# Mutating a minibinder against a tyrosine phosphatase domain protein

The target is Tyrosine specific protein phosphatases domain-containing protein.

Target sequence: MKPVNTVTYIPLHVAESFYSPRNMICLLEKGRVPLYSARHLNYLRINVDDIEDYVDSSYDLFDHRHAQRIISFCEALGKDQHLFVHCEAGISRSAAVAKFLCDKMGFIHVPYNPSLFNFDGYNGHIYGVLCNAKAGKLYYDDRADGIFMGKVNQNFADIK

Starting binder sequence: SEREEWLAEQQAKQQRAVKLAHANPEAEALVKQMLKEYNATTDLMERHRITKKYRGKAKSDEARKILVRVKLLLFLPEISRKIRRALQ

Modelled complex:
Amino acid sequence: MKPVNTVTYIPLHVAESFYSPRNMICLLEKGRVPLYSARHLNYLRINVDDIEDYVDSSYDLFDHRHAQRIISFCEALGKDQHLFVHCEAGISRSAAVAKFLCDKMGFIHVPYNPSLFNFDGYNGHIYGVLCNAKAGKLYYDDRADGIFMGKVNQNFADIK
Amino acid sequence: SEREEWLAEQQAKQQRAVKLAHANPEAEALVKQMLKEYNATTDLMERHRITKKYRGKAKSDEARKILVRVKLLLFLPEISRKIRRALQ
């Protein structure tokens, strides 16, 4: 019997309001530090800006290494776990991760509220990199410092 | 007042956004048009869509990157810890 894990994506201020430990993935730009109300022991921090293409060296584009950390973290959660994924606004970065977990890793979406939980506005680049990493389609050259070698994937966003 | 401080923060962010775009005429025109739509709504999802729409209108790579920087600036955490704490 496979574990049935659930996922909810939320904005930062909701994640900060939990008074008991949760399973949590945080997607925020480098240097942005949450003020959580509990110590989240199953916790993954990803430093990433809400961008879909390379801008310049000041911004962190989601890459294959970020994707593998998320996939490995979620594979290690265990049975019947509820996962929270958050970014700043709960619209783009976290929605992409939650959508990927539902589409490709068998998670069940538990919406936080109806206006935010249809994945509308999800970051298509994050979703595409996650899908490629799950499928094993990306070659990642460490010497190329995380350069994404495949197309950014409207095609993956449209698979459903 | 808290409302007056919040409005001043919003105005300052938008002035900085126009300043960021000033050196690139395409970007400056797009940012000014975008802010008209942006200010016509308070819905966060709609604001996100508006910034994505105008980023997609940029023809040059330089202008596109400026629009990304503007979007990141506008969505900096503007609800202060004081306001969030007062709402809790």

All structures and binding outcomes here are computed predictions, and none comes from an assay.

## K52E

Under K52E, predicted binding to the target is worse than for the starting design, which remains the current lead. The binder's Lys52, on helix 3, forms a salt bridge with the target's Glu52. The candidate has no reliable pose, plausibly because glutamate removes that attraction and puts acid against acid.

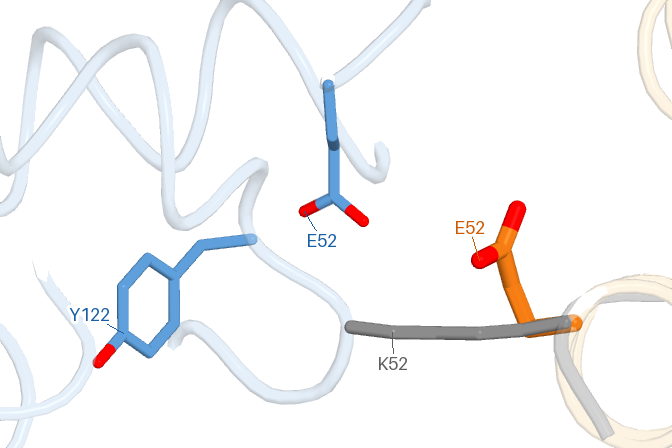
K52E overlaid on the earlier pose near target Glu52 and Tyr122, with the old side chain gray, the new one orange and target residues blue. The close-ups each come from a single predicted structure, whose polar contacts are dashed; some don't hold up in repeat predictions, and the text doesn't count them.

## R55F

Should R55F be adopted, the target is expected to be held more weakly, so Arg55 stays. This helix 3 arginine also pairs with the target's Glu52. Phenylalanine has no charge to offer the carboxylate, which may be why the candidate cannot be placed with confidence.

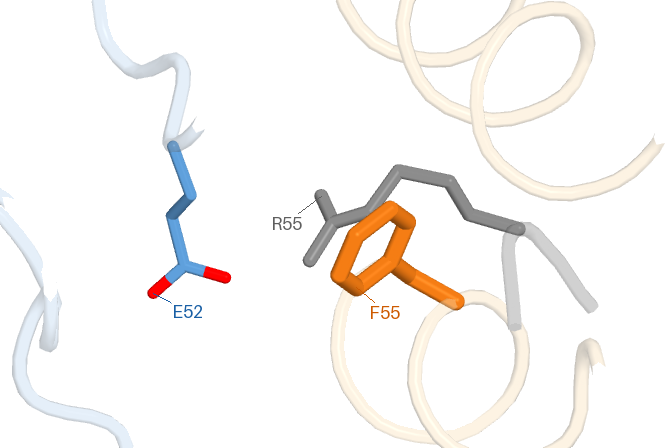
R55F beside target Glu52.

## V68F

If V68F is made, predicted binding is poorer, and the mutation is dropped. The binder's Val68, on helix 4, rests against the target's Ile51 and Val55. Phenylalanine is also hydrophobic, but no dependable pose emerges, suggesting that the ring is too bulky here.

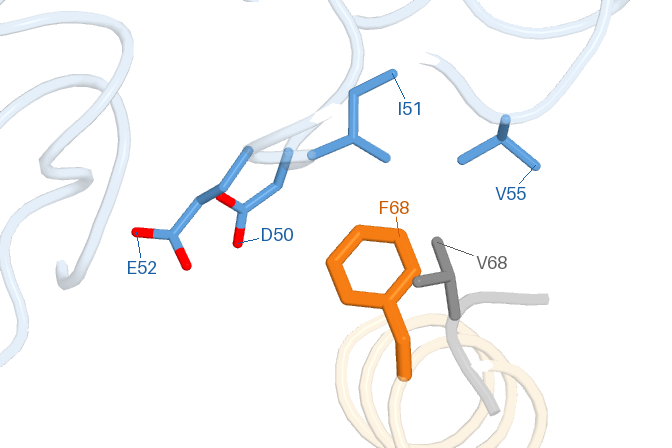
V68F with target Asp50, Ile51, Glu52 and Val55.

## R49K

Flag on R49K: possible large affinity gain, and this candidate becomes the current lead. On helix 3, lysine keeps the salt bridge that arginine makes with the target's Asp120. Elsewhere, the binder's Lys71 loses its hydrogen bond to the backbone of target Asp50. The smaller charged tip may fit better, but the contacts do not explain so large a gain.

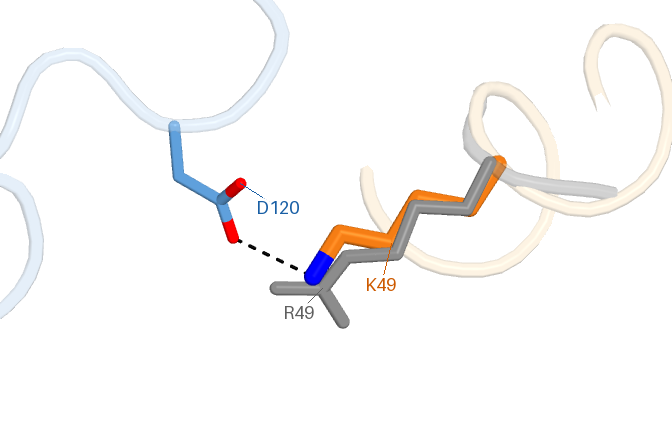
R49K beside target Asp120.

## I83V

The binder bearing I83V performs like the current lead in the prediction, and Ile83 is kept. Neither side chain makes steady contact with the target from helix 5, so removing a methyl group apparently matters little.

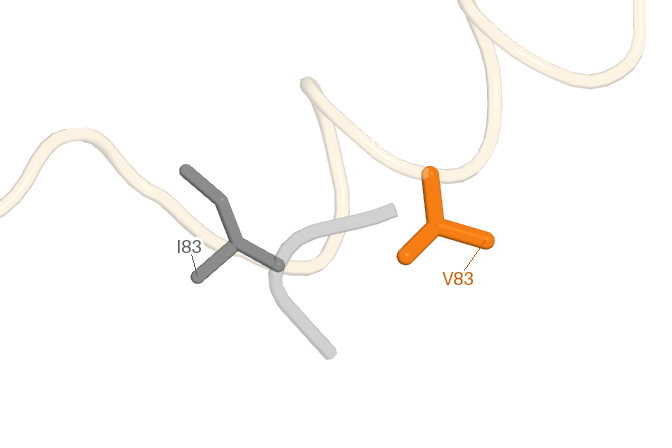
I83V with the old binder overlaid on the new pose and no target residue close enough to draw.

## K52N

Assuming the binder acquires K52N, the modelled complex is much less stable, so Lys52 stays. Asparagine is short and neutral, cannot replace the salt bridge to target Glu52, and leaves the pose uncertain. Together with K52E, this suggests that the positive charge itself matters in this pose, beyond simply avoiding repulsion.

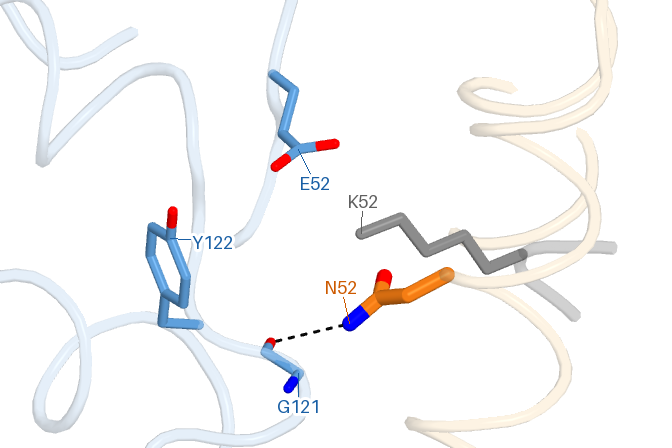
K52N with target Glu52, Gly121 and Tyr122.

## K71R

Under K71R, computed binding is worse, and the current lead is unchanged. Lysine and arginine at this helix 4 position both form a salt bridge with the target's Asp50, so the contacts do not account for the loss. The broader guanidinium group may fit the site less well.

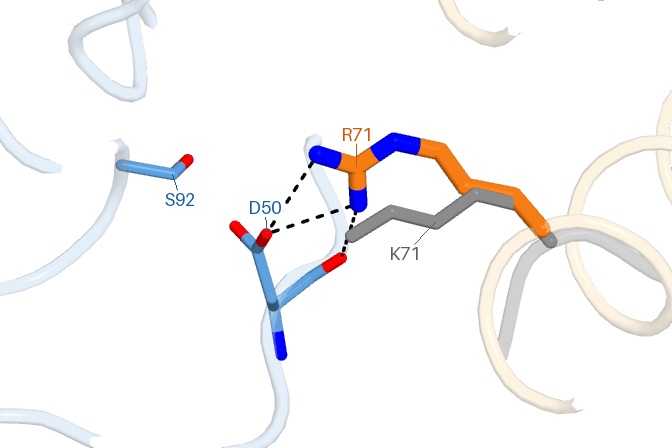
K71R with target Asp50 and Ser92.

## R81P

Should R81P be adopted, the target is predicted to be held far more tightly. It joins R49K in the current lead. Neither Arg81 nor Pro81, in helix 5, contacts the target steadily, but the pose shifts.

Helix 1 gains contacts: the binder's Glu2 meets target Val33, and its Trp6 meets target Glu29. Less favorably, binder Arg3 approaches the like-charged target Arg32, binder Lys52 loses its salt bridge to target Glu52, and binder Val68 leaves target Val55. Proline restricts the backbone, so it may act indirectly by favoring this new arrangement.

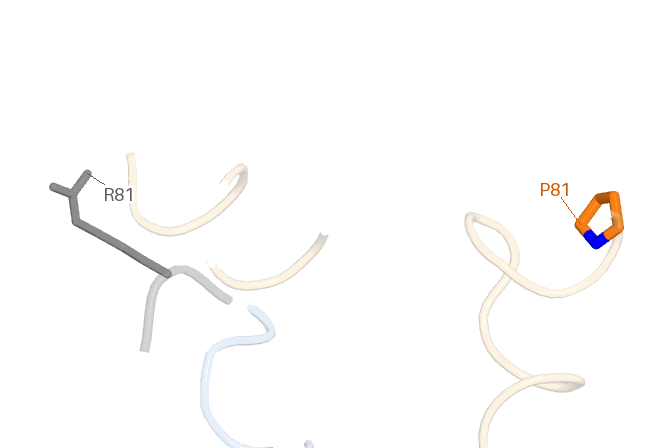
R81P with the old binder overlaid on the new pose and no target residue close enough to draw.

## H48L

If H48L is made, binding is likely to be far poorer, and the mutation is set aside. The binder's His48, on helix 3, lies against the target's Ile91 and Gly121 and hydrogen-bonds to the Gly121 backbone. Leucine offers hydrophobic surface but no side-chain hydrogen bond. The candidate lacks a trustworthy pose, suggesting that the polar ring helps anchor the helix.

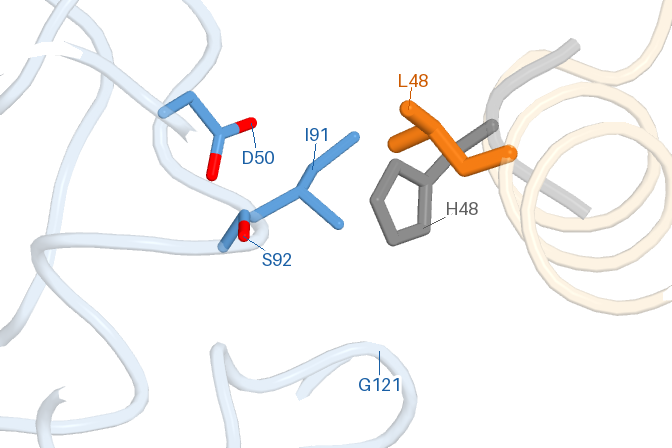
H48L with target Asp50, Ile91, Ser92 and Gly121.

## R64Q

Flag on R64Q: possible no-op for affinity, so Arg64 stays. Glutamine gives up this helix 4 residue's salt bridge to target Asp53 and makes no steady contact of its own. The close approach of binder Asp61 to the same aspartate also disappears, so lost attraction and relieved repulsion may cancel.

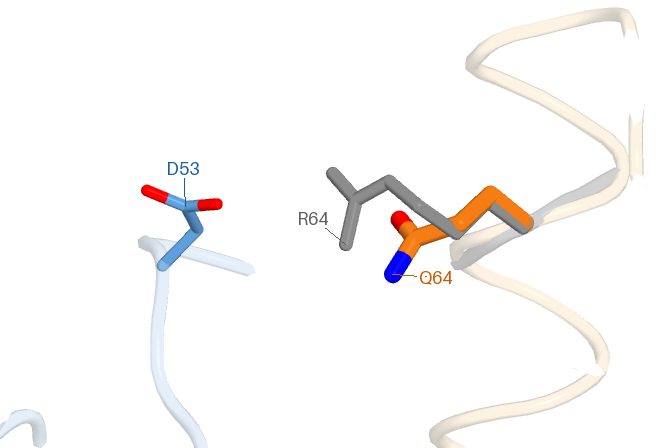
R64Q beside target Asp53.

## L72K

The binder bearing L72K is predicted to fall far short of the current lead and is not kept. Leu72, on helix 4, nestles against the target's Asp50, Ile51 and Tyr59. Lysine instead reaches target Glu29 and Asp49, forming salt bridges with both.

Meanwhile, binder Val68 gains contact with target Ile51, binder Lys65 loses its hydrogen bond to the backbone of target Tyr54, and binder Asp61 moves away from target Asp53. The new charge pairs apparently cannot make up for the lost hydrophobic packing.

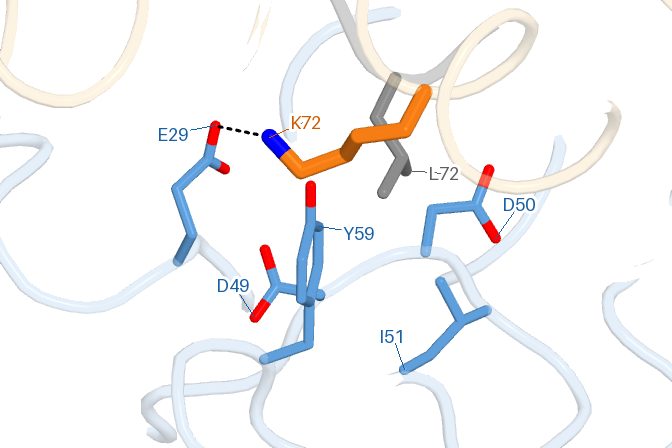
L72K with target Glu29, Asp49, Asp50, Ile51 and Tyr59.

## E2I

Assuming the binder acquires E2I, the complex is expected to be far less stable, so Glu2 stays. Isoleucine might seem a natural partner for target Val33, which Glu2 touches from helix 1, yet it makes no steady contact. The pose shifts, taking binder Trp6 off target Glu29 and Gly31, and binder Arg3 away from target Arg32.

The binder's Lys52, Val68 and Pro77 regain the target's Glu52, Val55 and Glu88, respectively, as in the starting design. Glu2 may therefore help maintain the arrangement that came with R81P.

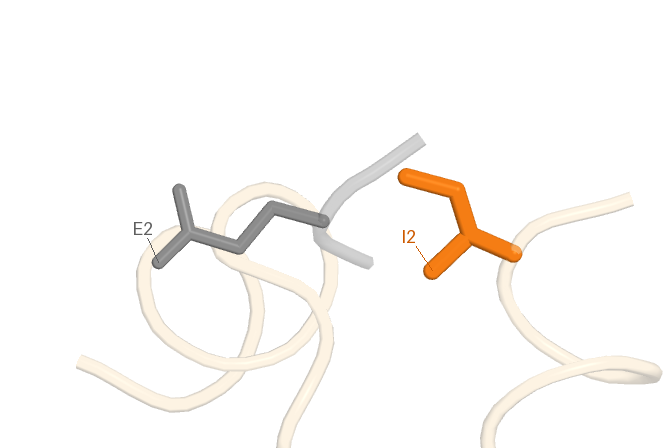
E2I with the old binder overlaid on the new pose and no target residue close enough to draw.

## F75G

Under F75G, modelled binding is much worse, and the mutation is dropped. Phe75, on helix 4, only grazes the target's Glu88 and Ala89, and glycine makes no steady contact. The pose shifts, and binder Glu2, Arg3 and Trp6 part from target Val33, Arg32 and Glu29. Binder Val68 regains target Val55, and binder Lys71 recovers its hydrogen bond to the Asp50 backbone. Since the lost side-chain contact is so light, glycine's tendency to loosen helices is a plausible cause.

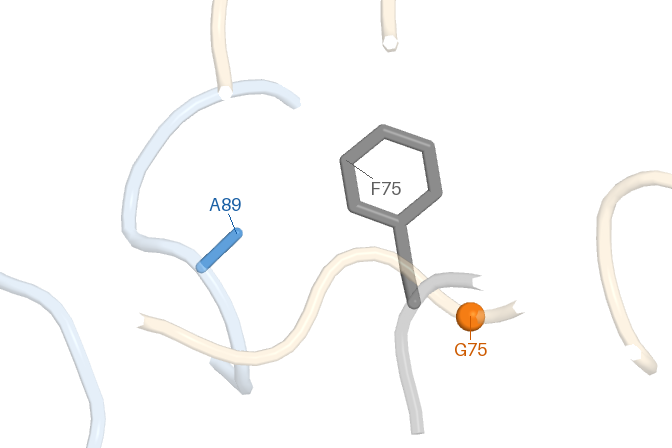
F75G beside target Ala89.

## K71N

Should K71N be adopted, the predicted hold on the target is far weaker, so Lys71 stays. Asparagine lacks the reach and charge for a salt bridge with target Asp50, and no convincing pose is found. Alongside the smaller loss with arginine, this suggests that the site needs a positive charge and prefers lysine's shape.

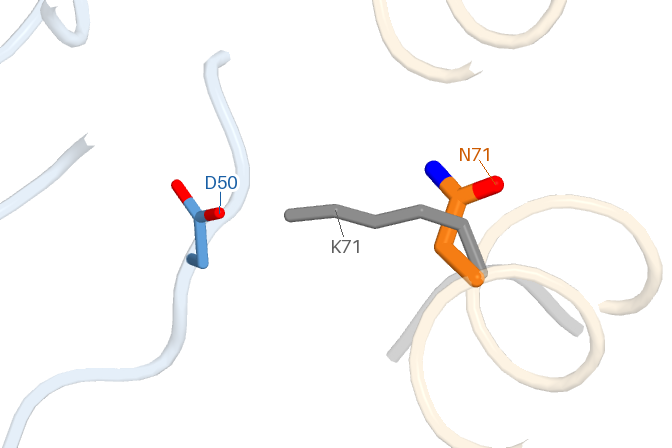
K71N beside target Asp50.

## R16K

If R16K is made, binding is likely to be comparable, and the current lead stands. On helix 1, Arg16 only brushes the target's Asp56, whereas lysine forms a salt bridge with it. The added pair brings no clear predicted benefit, perhaps because binder Arg69 already serves that aspartate.

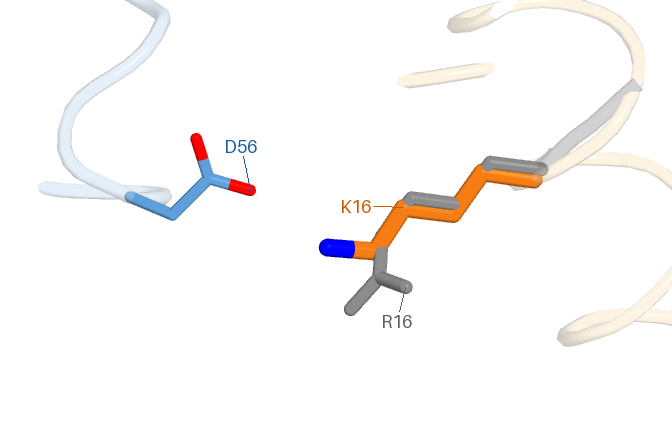
R16K beside target Asp56.

## F75A

Flag on F75A: possible no-op for affinity, and Phe75 is retained. Alanine keeps a faint contact with target Glu88 and loses the one with Ala89, while binder Lys71 regains its hydrogen bond to the backbone of target Asp50. The aromatic ring thus seems dispensable. Alanine favors helices, so the contrast with glycine supports a role in backbone stability.

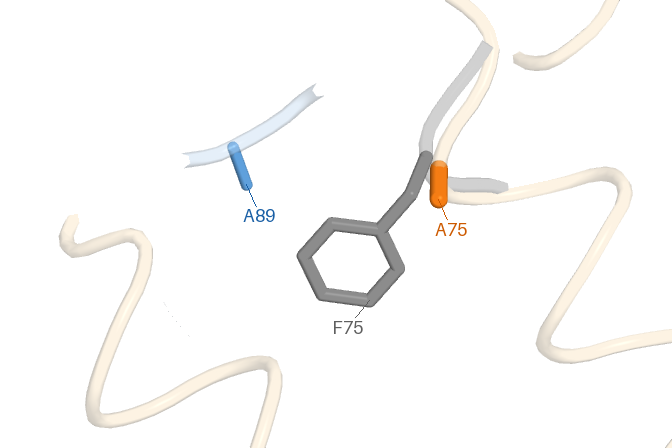
F75A beside target Ala89.

## R64M

The binder bearing R64M is computed to perform like the current lead, so Arg64 remains. Methionine, like glutamine, loses the salt bridge to target Asp53 and makes no steady contact. Binder Asp61 again moves away from that aspartate, and binder Lys71 recovers its hydrogen bond to the Asp50 backbone. With polar and nonpolar replacements both tolerated, this salt bridge appears to add little overall.

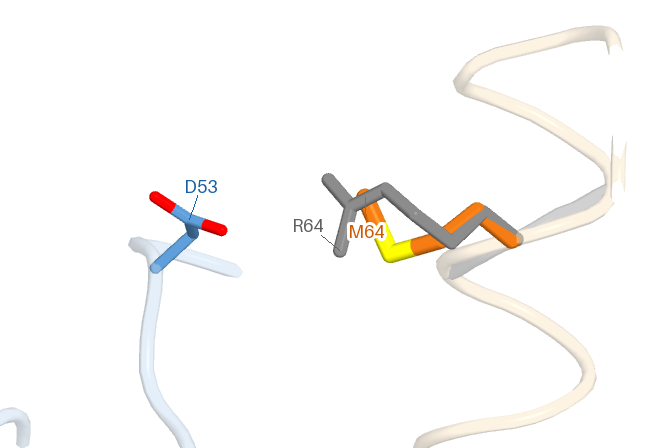
R64M beside target Asp53.

## The resulting design

The best design overall is R49K+R81P. It has a confidently modelled interface and is predicted to bind far better than the starting design.

Final sequence: SEREEWLAEQQAKQQRAVKLAHANPEAEALVKQMLKEYNATTDLMERHKITKKYRGKAKSDEARKILVRVKLLLFLPEISPKIRRALQ

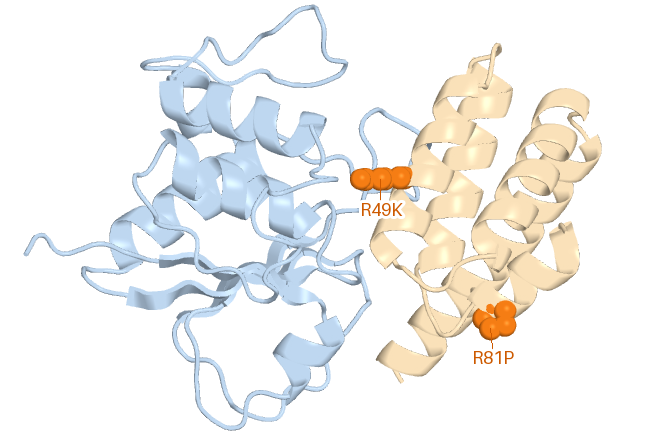
The whole final complex, with the target pale blue, the binder pale orange and side chains that differ from the start as orange spheres.

## What this target wants from a binder

The predictions favor a binder that pairs positive charges with the target's acidic loops and covers the neighboring hydrophobic patches. On helix 3, they favor His48 against target Ile91 and Gly121, and lysine over arginine at position 49, facing target Asp120. On helix 4, they favor Lys71 for target Asp50 and a hydrophobic Leu72 against target Ile51 and Tyr59. Binder Met45, Lys65 and Arg69 also contact the target, but their importance is untested.

The preferred pose comes with the binder's Pro81 and seems to rely on its Glu2, with Trp6 lying against target Glu29, Gly31 and Arg32. Binder Lys52 and Arg55 appear important for target Glu52 in the earlier pose, though neither keeps that salt bridge in the final model. Binder positions 16, 64 and 83 tolerate the replacements tried, and position 75 accepts alanine.

The predictions argue against glycine at binder position 75, a bulky ring at 68, isoleucine at 2, leucine at 48, and arginine or asparagine at 71. They also argue against trading the packing of Leu72 for charge pairs, since an added salt bridge does not by itself improve predicted binding.